The target was a Roadblock/LAMTOR2 domain-containing protein from Streptomyces, with the sequence: MGRVSSVEDSLGHLLQVPGVTGVSLVDAVSGLSYGAAGPQNLGVDECGRLAVLIDERLHSAGAEGELETVVVTGARHQLVLRVLPGFGDPLLLAVALERERANLALVLRHLDVFPAREAA

The starting design was a 70-residue minibinder: SPEEIARAYAEFLKDANGKLLEDLIKQYAPKAIVKAELTGLTKKSIIITITIEIPGEPGPFILIIRIRRN

Here is the predicted structure of the unmutated complex.
Amino acid sequence: MGRVSSVEDSLGHLLQVPGVTGVSLVDAVSGLSYGAAGPQNLGVDECGRLAVLIDERLHSAGAEGELETVVVTGARHQLVLRVLPGFGDPLLLAVALERERANLALVLRHLDVFPAREAA
Amino acid sequence: SPEEIARAYAEFLKDANGKLLEDLIKQYAPKAIVKAELTGLTKKSIIITITIEIPGEPGPFILIIRIRRN
């Protein structure tokens, strides 16, 4: 018998992945938060706007494809933004990492199976 | 066609939205040097790498943008 996980439970599980320091799920257009766990980094809003602008520009230029992932790598931290389908606006799953402790490939695999509302 | 796709990404990197991206980054780091490159093109994905160098700061910030192709 299957169970429906809450957004809070799913974000909490991501926070337990080694090197993950914060997670949030936001509406890509409005920036409204649907949930968060752990300390929040200030760069999520700026990087989210960047991702939306890139996606909009690609569509305006007639390029094929959908923005999937943006990885921002700084000296000590990374921010991973994964675009998820929603009802209406797309969702952004934001994951903050400590570079020295995180395995980016492992984190990306966890994001691939993240149970967004459209898991049905 | 592959040529049309490559041209579209080249125009994306050069147009006003590319400048808006540069301007947004320079809001936080006004002396940043920003370079965007197409670094991957496969049947399933397009990868754009944006390197942001801030004078006086260690190492570049690197943005890797992955686009899923349909």

The site had two adjoining parts. A target strand, E68 to T73, offered its backbone for pairing, while a target helix carried L50, L53, I54, R57, L58 and A61. A loop from G62 to L67 joined them, and target E64, E66 and E68 made that end of the site acidic. In the starting design, binder I62, I64, R66 and R68, on the third strand, formed backbone hydrogen bonds with the target between E66 and T73. The intervening binder residues, L63, I65 and I67, made hydrophobic contacts, as did Y9 and F12 on the binder's first helix.

All structures and binding effects here are model predictions, and experiments might show otherwise. Each mutant was made from and compared with the best design so far, called the template.

The first substitution was I to T at position 67, where the isoleucine lay against target L58, G65, E66 and L67. It was predicted to be very harmful and was not kept. The model could no longer place the binder with confidence. Threonine is smaller and more polar, so it probably weakened a hydrophobic contact on which this template depended.

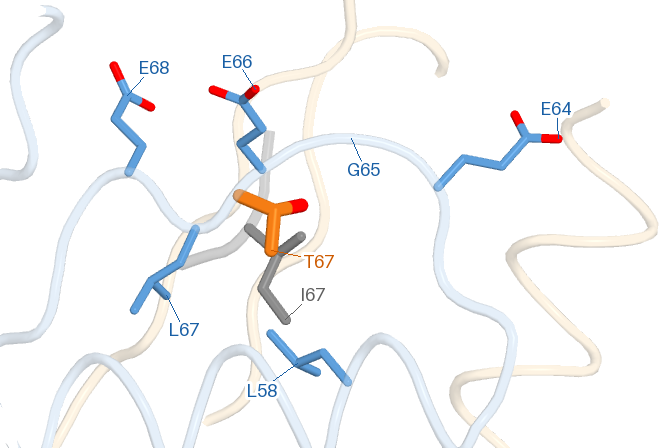
I to T at binder position 67, with the old side chain in gray, the new one in orange, and target L58 and E64 to E68 in blue. These views use one predicted model apiece and draw its polar contacts as dashes; only those that persist from model to model count as bonds in the text.

I to T at position 65 altered the strand residue that contacted target I54 and V70. By the model, this mutant was far less likely to bind, and the template stood. No reliable bound arrangement emerged. The isoleucine had bridged the target's helix and strand, and a hydroxyl group was presumably a poor fit between those nonpolar side chains.

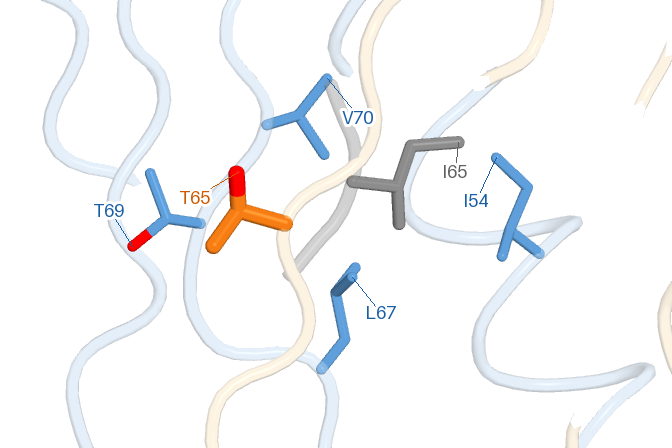
I to T at binder position 65, overlaid on the template's pose, with target I54, L67, T69 and V70.

On the first helix, L to Y at position 20 replaced a leucine that had no consistent contact with the target. The substitution was predicted to be harmless but brought no gain, so leucine stayed. The tyrosine reached target L50 and L53, while binder Y9 gained a hydrogen bond to the backbone of target E64 and binder L63 met target V70. The contacts did not explain the lack of benefit.

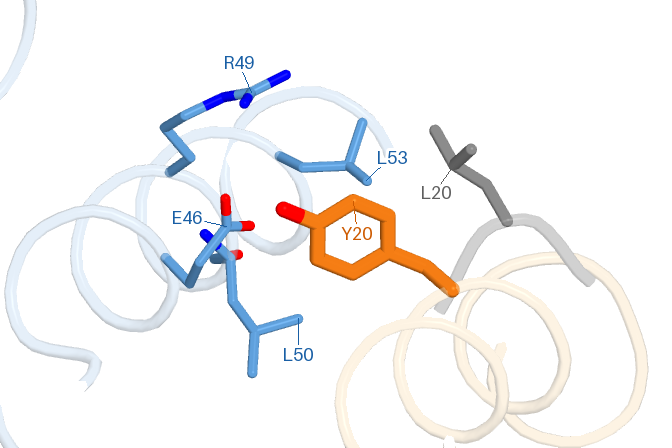
L to Y at binder position 20, with target E46, R49, L50 and L53.

The adjacent leucine, changed by L to Y at position 21, also lacked a regular partner on the target. Predicted binding was about the same, and the template was retained. The new ring rested on target L58, which binder Y9, F12 and I67 already contacted, so it may have added little.

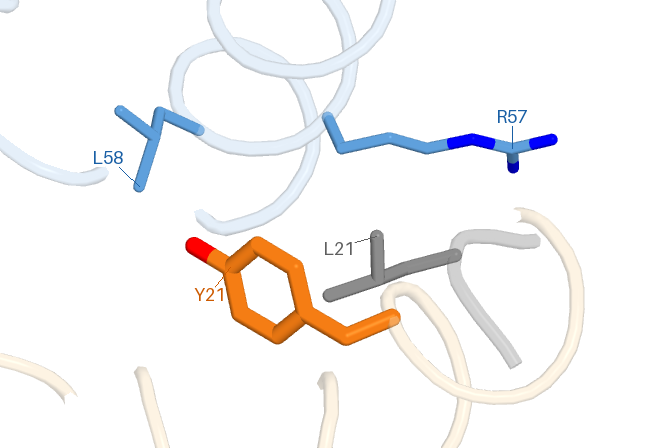
L to Y at binder position 21, with the template overlaid on the mutant's pose beside target R57 and L58.

F to I at position 61 exchanged a strand residue that sat against target G74. The model rated this mutant more likely to bind, and it became the template. The isoleucine only grazed target V72 and T73, but binder A8 now contacted target A63 and binder Y9 hydrogen-bonded to the backbone of target E64. Beta-branched residues favor strands, so the benefit may have come from steadying the pairing strand.

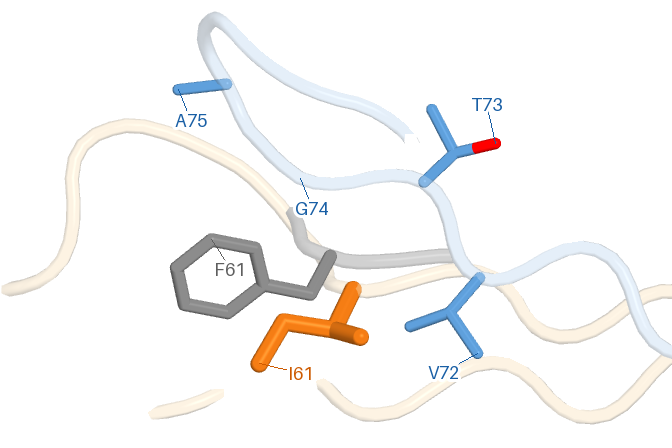
F to I at binder position 61, with target V72, T73, G74 and A75.

R to Y at position 68 replaced an arginine that paired with the backbone of target E66 and lay alongside target E68. The predicted effect was severely harmful, and arginine was kept. The binder's placement became uncertain. Tyrosine can make the same backbone bonds, which suggested a side-chain cause, either lost positive charge near the target's glutamates or a poor fit of the ring.

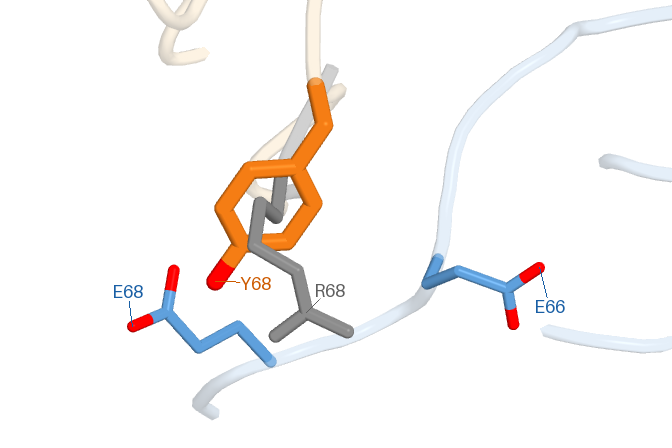
R to Y at binder position 68, overlaid on the template's pose, with target E66 and E68.

N to L at position 17 changed a helix residue with no lasting target contact. This mutant was far more likely to bind, by the model, and was carried forward as the template. The leucine settled against target I54, R57 and L58. Nearby contacts shifted: binder L13 gained target L58, binder F12 traded target R57 for A61, and binder A8 and Y9 lost target A63 and L58, respectively. Leucine probably covered the nonpolar face of the target helix better than asparagine could, and its greater helix propensity may also have helped.

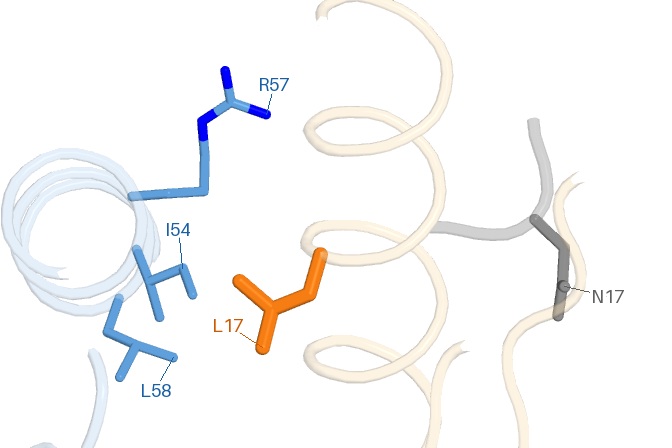
N to L at binder position 17, with the earlier binder overlaid on the mutant's pose beside target I54, R57 and L58.

Farther along the helix, L to W at position 24 enlarged a residue that touched target L53. The model judged it neutral, and it was not adopted. The tryptophan contacted target L50 instead, and binder L21 picked up target I54. One hydrophobic contact seemed to have been traded for others of similar worth.

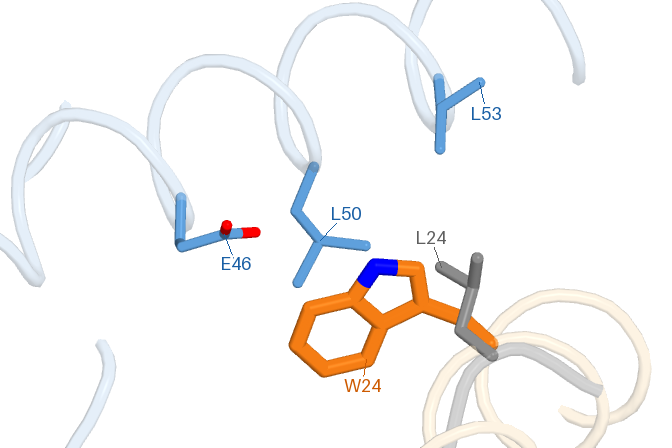
L to W at binder position 24, with target E46, L50 and L53.

I to T at position 67 was then repeated in the current template, where the isoleucine contacted target L58 and G65. This time it was predicted to be harmless, though with no advantage to carry forward. The threonine touched target L58 and E66, and binder Y9 gained a hydrogen bond to the backbone of target G62. Binder L17 and L21 lost target I54 and L50, respectively. With I61 and L17 both present, the binder apparently relied less on position 67.

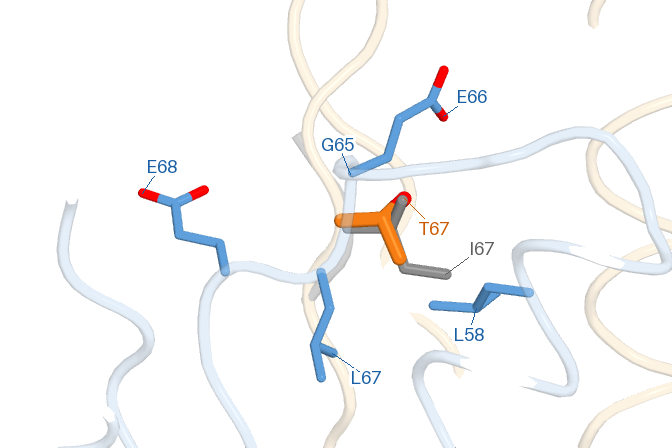
I to T at binder position 67, with target L58 and G65 to E68.

P to Y at position 58 changed a loop residue that just reached target A75. Modelled binding was essentially unchanged, and proline remained. The tyrosine made fuller contact with that alanine, but so small a patch at the rim of the site probably offered little.

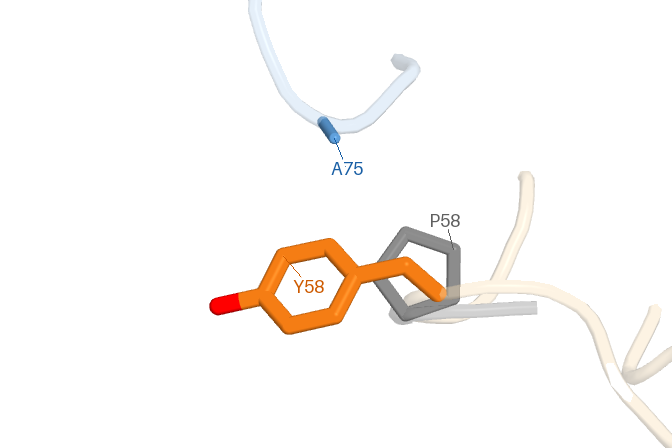
P to Y at binder position 58, with target A75.

L to P at position 63 replaced the strand residue resting on target V72. The mutant was less likely to bind, by the model, and was set aside. Proline made only glancing contact with target V71 and V72. It lacks a backbone NH and fits regular strands poorly, so both reduced packing and backbone strain were plausible causes.

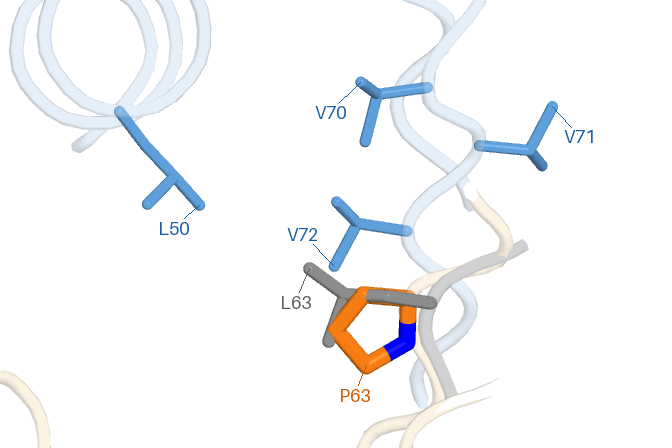
L to P at binder position 63, with target L50, V70, V71 and V72.

I to F at position 62 involved a residue whose backbone paired with target T73. It was predicted to be neither helpful nor harmful, leaving the template as it was. Phenylalanine preserved the hydrogen bond and added side-chain contact with the same threonine, suggesting that this position contributed mainly through its backbone.

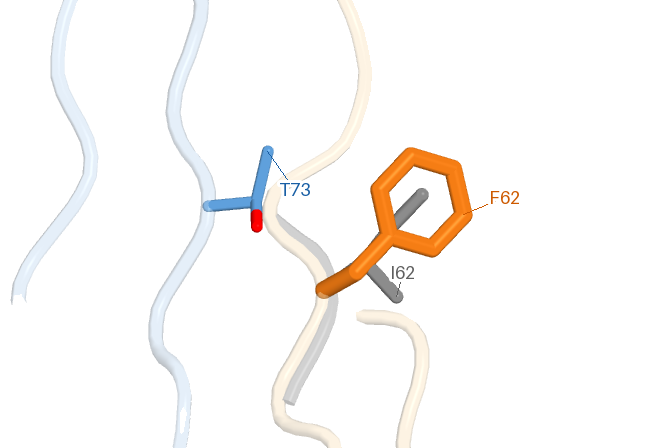
I to F at binder position 62, with target T73.

At the binder's C terminus, N to D at position 70 altered a residue that paired with the backbone of target E64. The model found this mutant about as likely to bind as the template, which was retained. The aspartate sat close to the negative charge of target E66. A mobile, exposed chain end may have softened the repulsion.

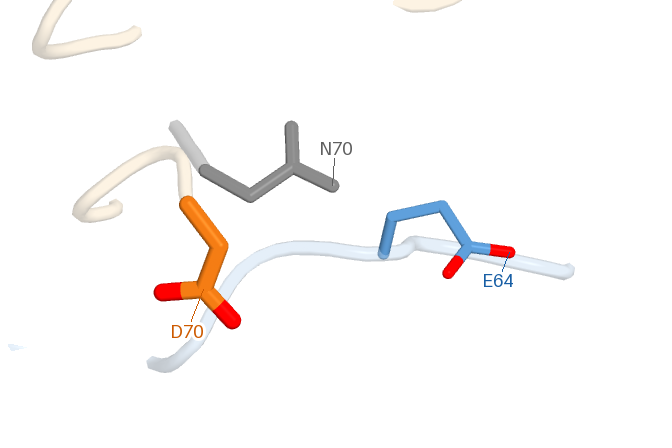
N to D at binder position 70, with target E64.

L to Q at position 20 revisited a leucine that, in this template, contacted target L53, I54 and R57. The substitution was predicted to be harmful and was dropped. Glutamine kept only the contact with target R57. Now that this position lay over hydrophobic residues, a polar amide was probably a poor cover for them.

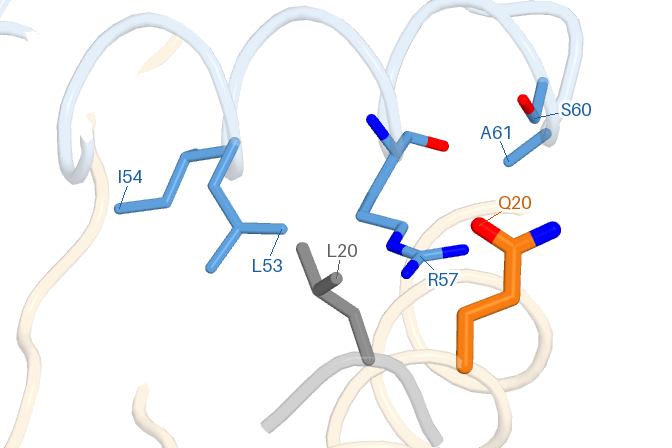
L to Q at binder position 20, with target L53, I54, R57, S60 and A61.

L to E at position 20 replaced the same leucine, against target L53, I54 and R57, with an acidic residue. By the model, binding was again less likely, so leucine stayed. The glutamate only skimmed target L53, and binder L24 lost its contact with that residue. No salt bridge to target R57 appeared, and lost nonpolar packing was again the likely cost.

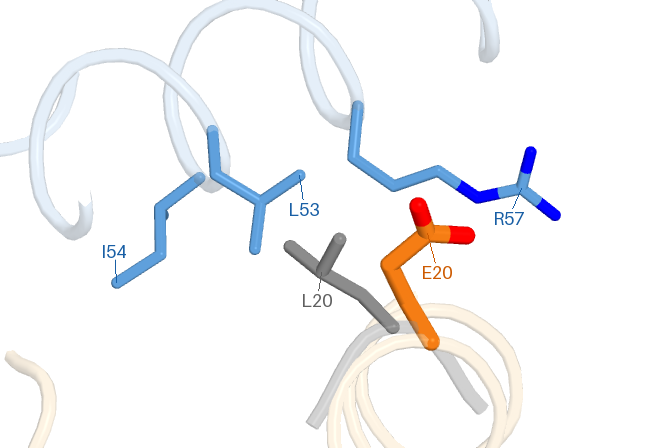
L to E at binder position 20, with target L53, I54 and R57.

Y to M at position 9 exchanged a tyrosine that lay against target E64 and hydrogen-bonded to its backbone. The change was harmless in the prediction but no improvement, and was not kept. Methionine lightly brushed target A61, G62 and A63, implying that the tyrosine's hydrogen bond was dispensable in this template.

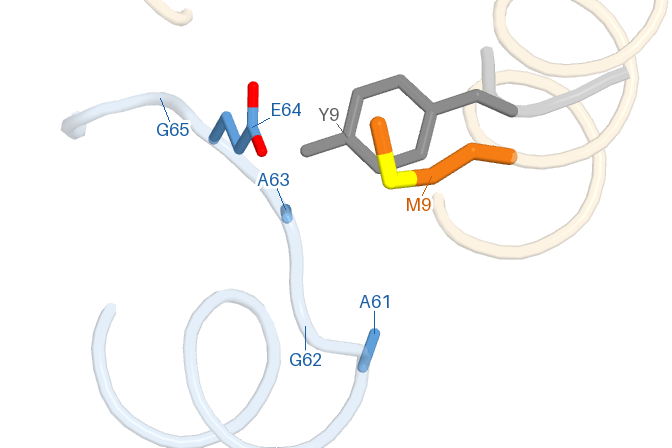
Y to M at binder position 9, with target A61 to G65.

F to R at position 12 replaced a ring in contact with target A61. This substitution was predicted to be helpful, and the mutant became the template. The arginine hydrogen-bonded to the backbone of target A61, and binder L13 gained contact with that alanine, while binder L21 and I67 lost target L50 and G65, respectively. Backbone carbonyls at the end of a helix often lack partners, which may explain why a long hydrogen-bond donor suited this spot.

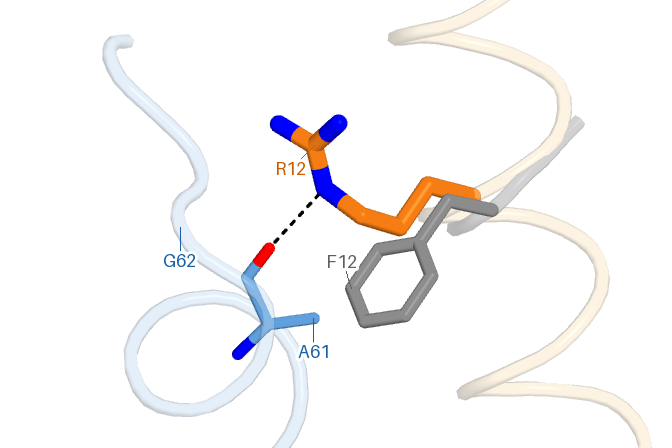
F to R at binder position 12, with target A61 and G62.

L to M at position 17 varied the residue seated against target I54, R57 and L58. Predicted binding held level, and leucine was retained. Methionine touched the same residues, suggesting that a hydrophobic side chain of similar size could do the same job.

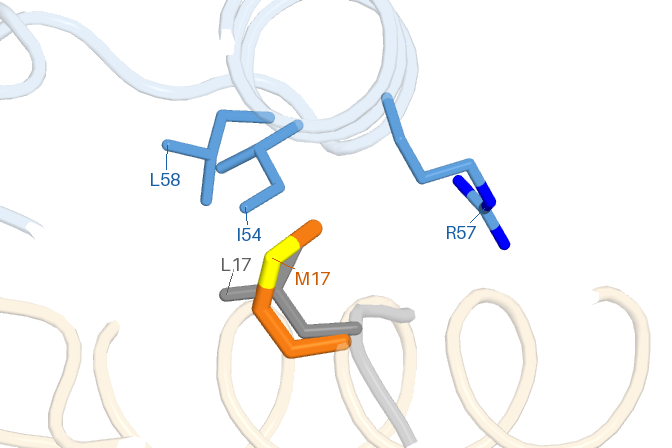
L to M at binder position 17, with target I54, R57 and L58.

The best design overall combined F to I at position 61, N to L at position 17 and F to R at position 12. By the model, it was far more likely to bind than the starting design, and its interface was predicted with confidence.

Its sequence was: SPEEIARAYAERLKDALGKLLEDLIKQYAPKAIVKAELTGLTKKSIIITITIEIPGEPGPIILIIRIRRN

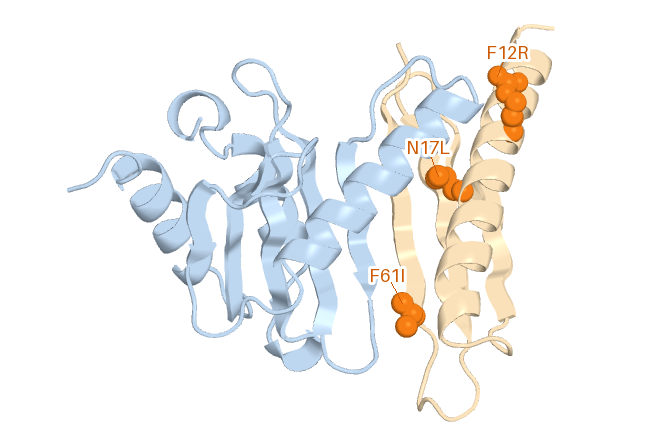
The whole final complex, with the target in pale blue, the binder in pale orange, and the substituted binder side chains R12, L17 and I61 as orange spheres.

Taken together, the predictions favored a binder that paired a strand with the target's strand and laid a hydrophobic helix against the target's helix. Binder positions 62, 64, 66 and 68 supplied the backbone pairing, while nonpolar side chains at 63, 65 and 67 covered target V72, V70, I54 and L58. Isoleucine was preferred to phenylalanine at binder position 61. At the acidic end of the site, binder R66 and R68 both formed salt bridges with target E68 in the best design.

On the binder's helix, the model favored leucine or methionine at position 17 and leucine at position 20, together covering target L53, I54, R57 and L58, with binder L13 and L24 extending the patch. Position 12 did better with arginine, which reached the backbone of target A61. The substitutions tried at binder positions 9, 21, 24, 58, 62 and 70 made little predicted difference, even when they added contacts.

The predictions argued against proline at binder position 63, tyrosine in place of R68, and polar residues at position 65 or, once it lay against the target, position 20. Threonine at binder position 67 was tolerated only after the design had improved elsewhere, leaving isoleucine the safer choice.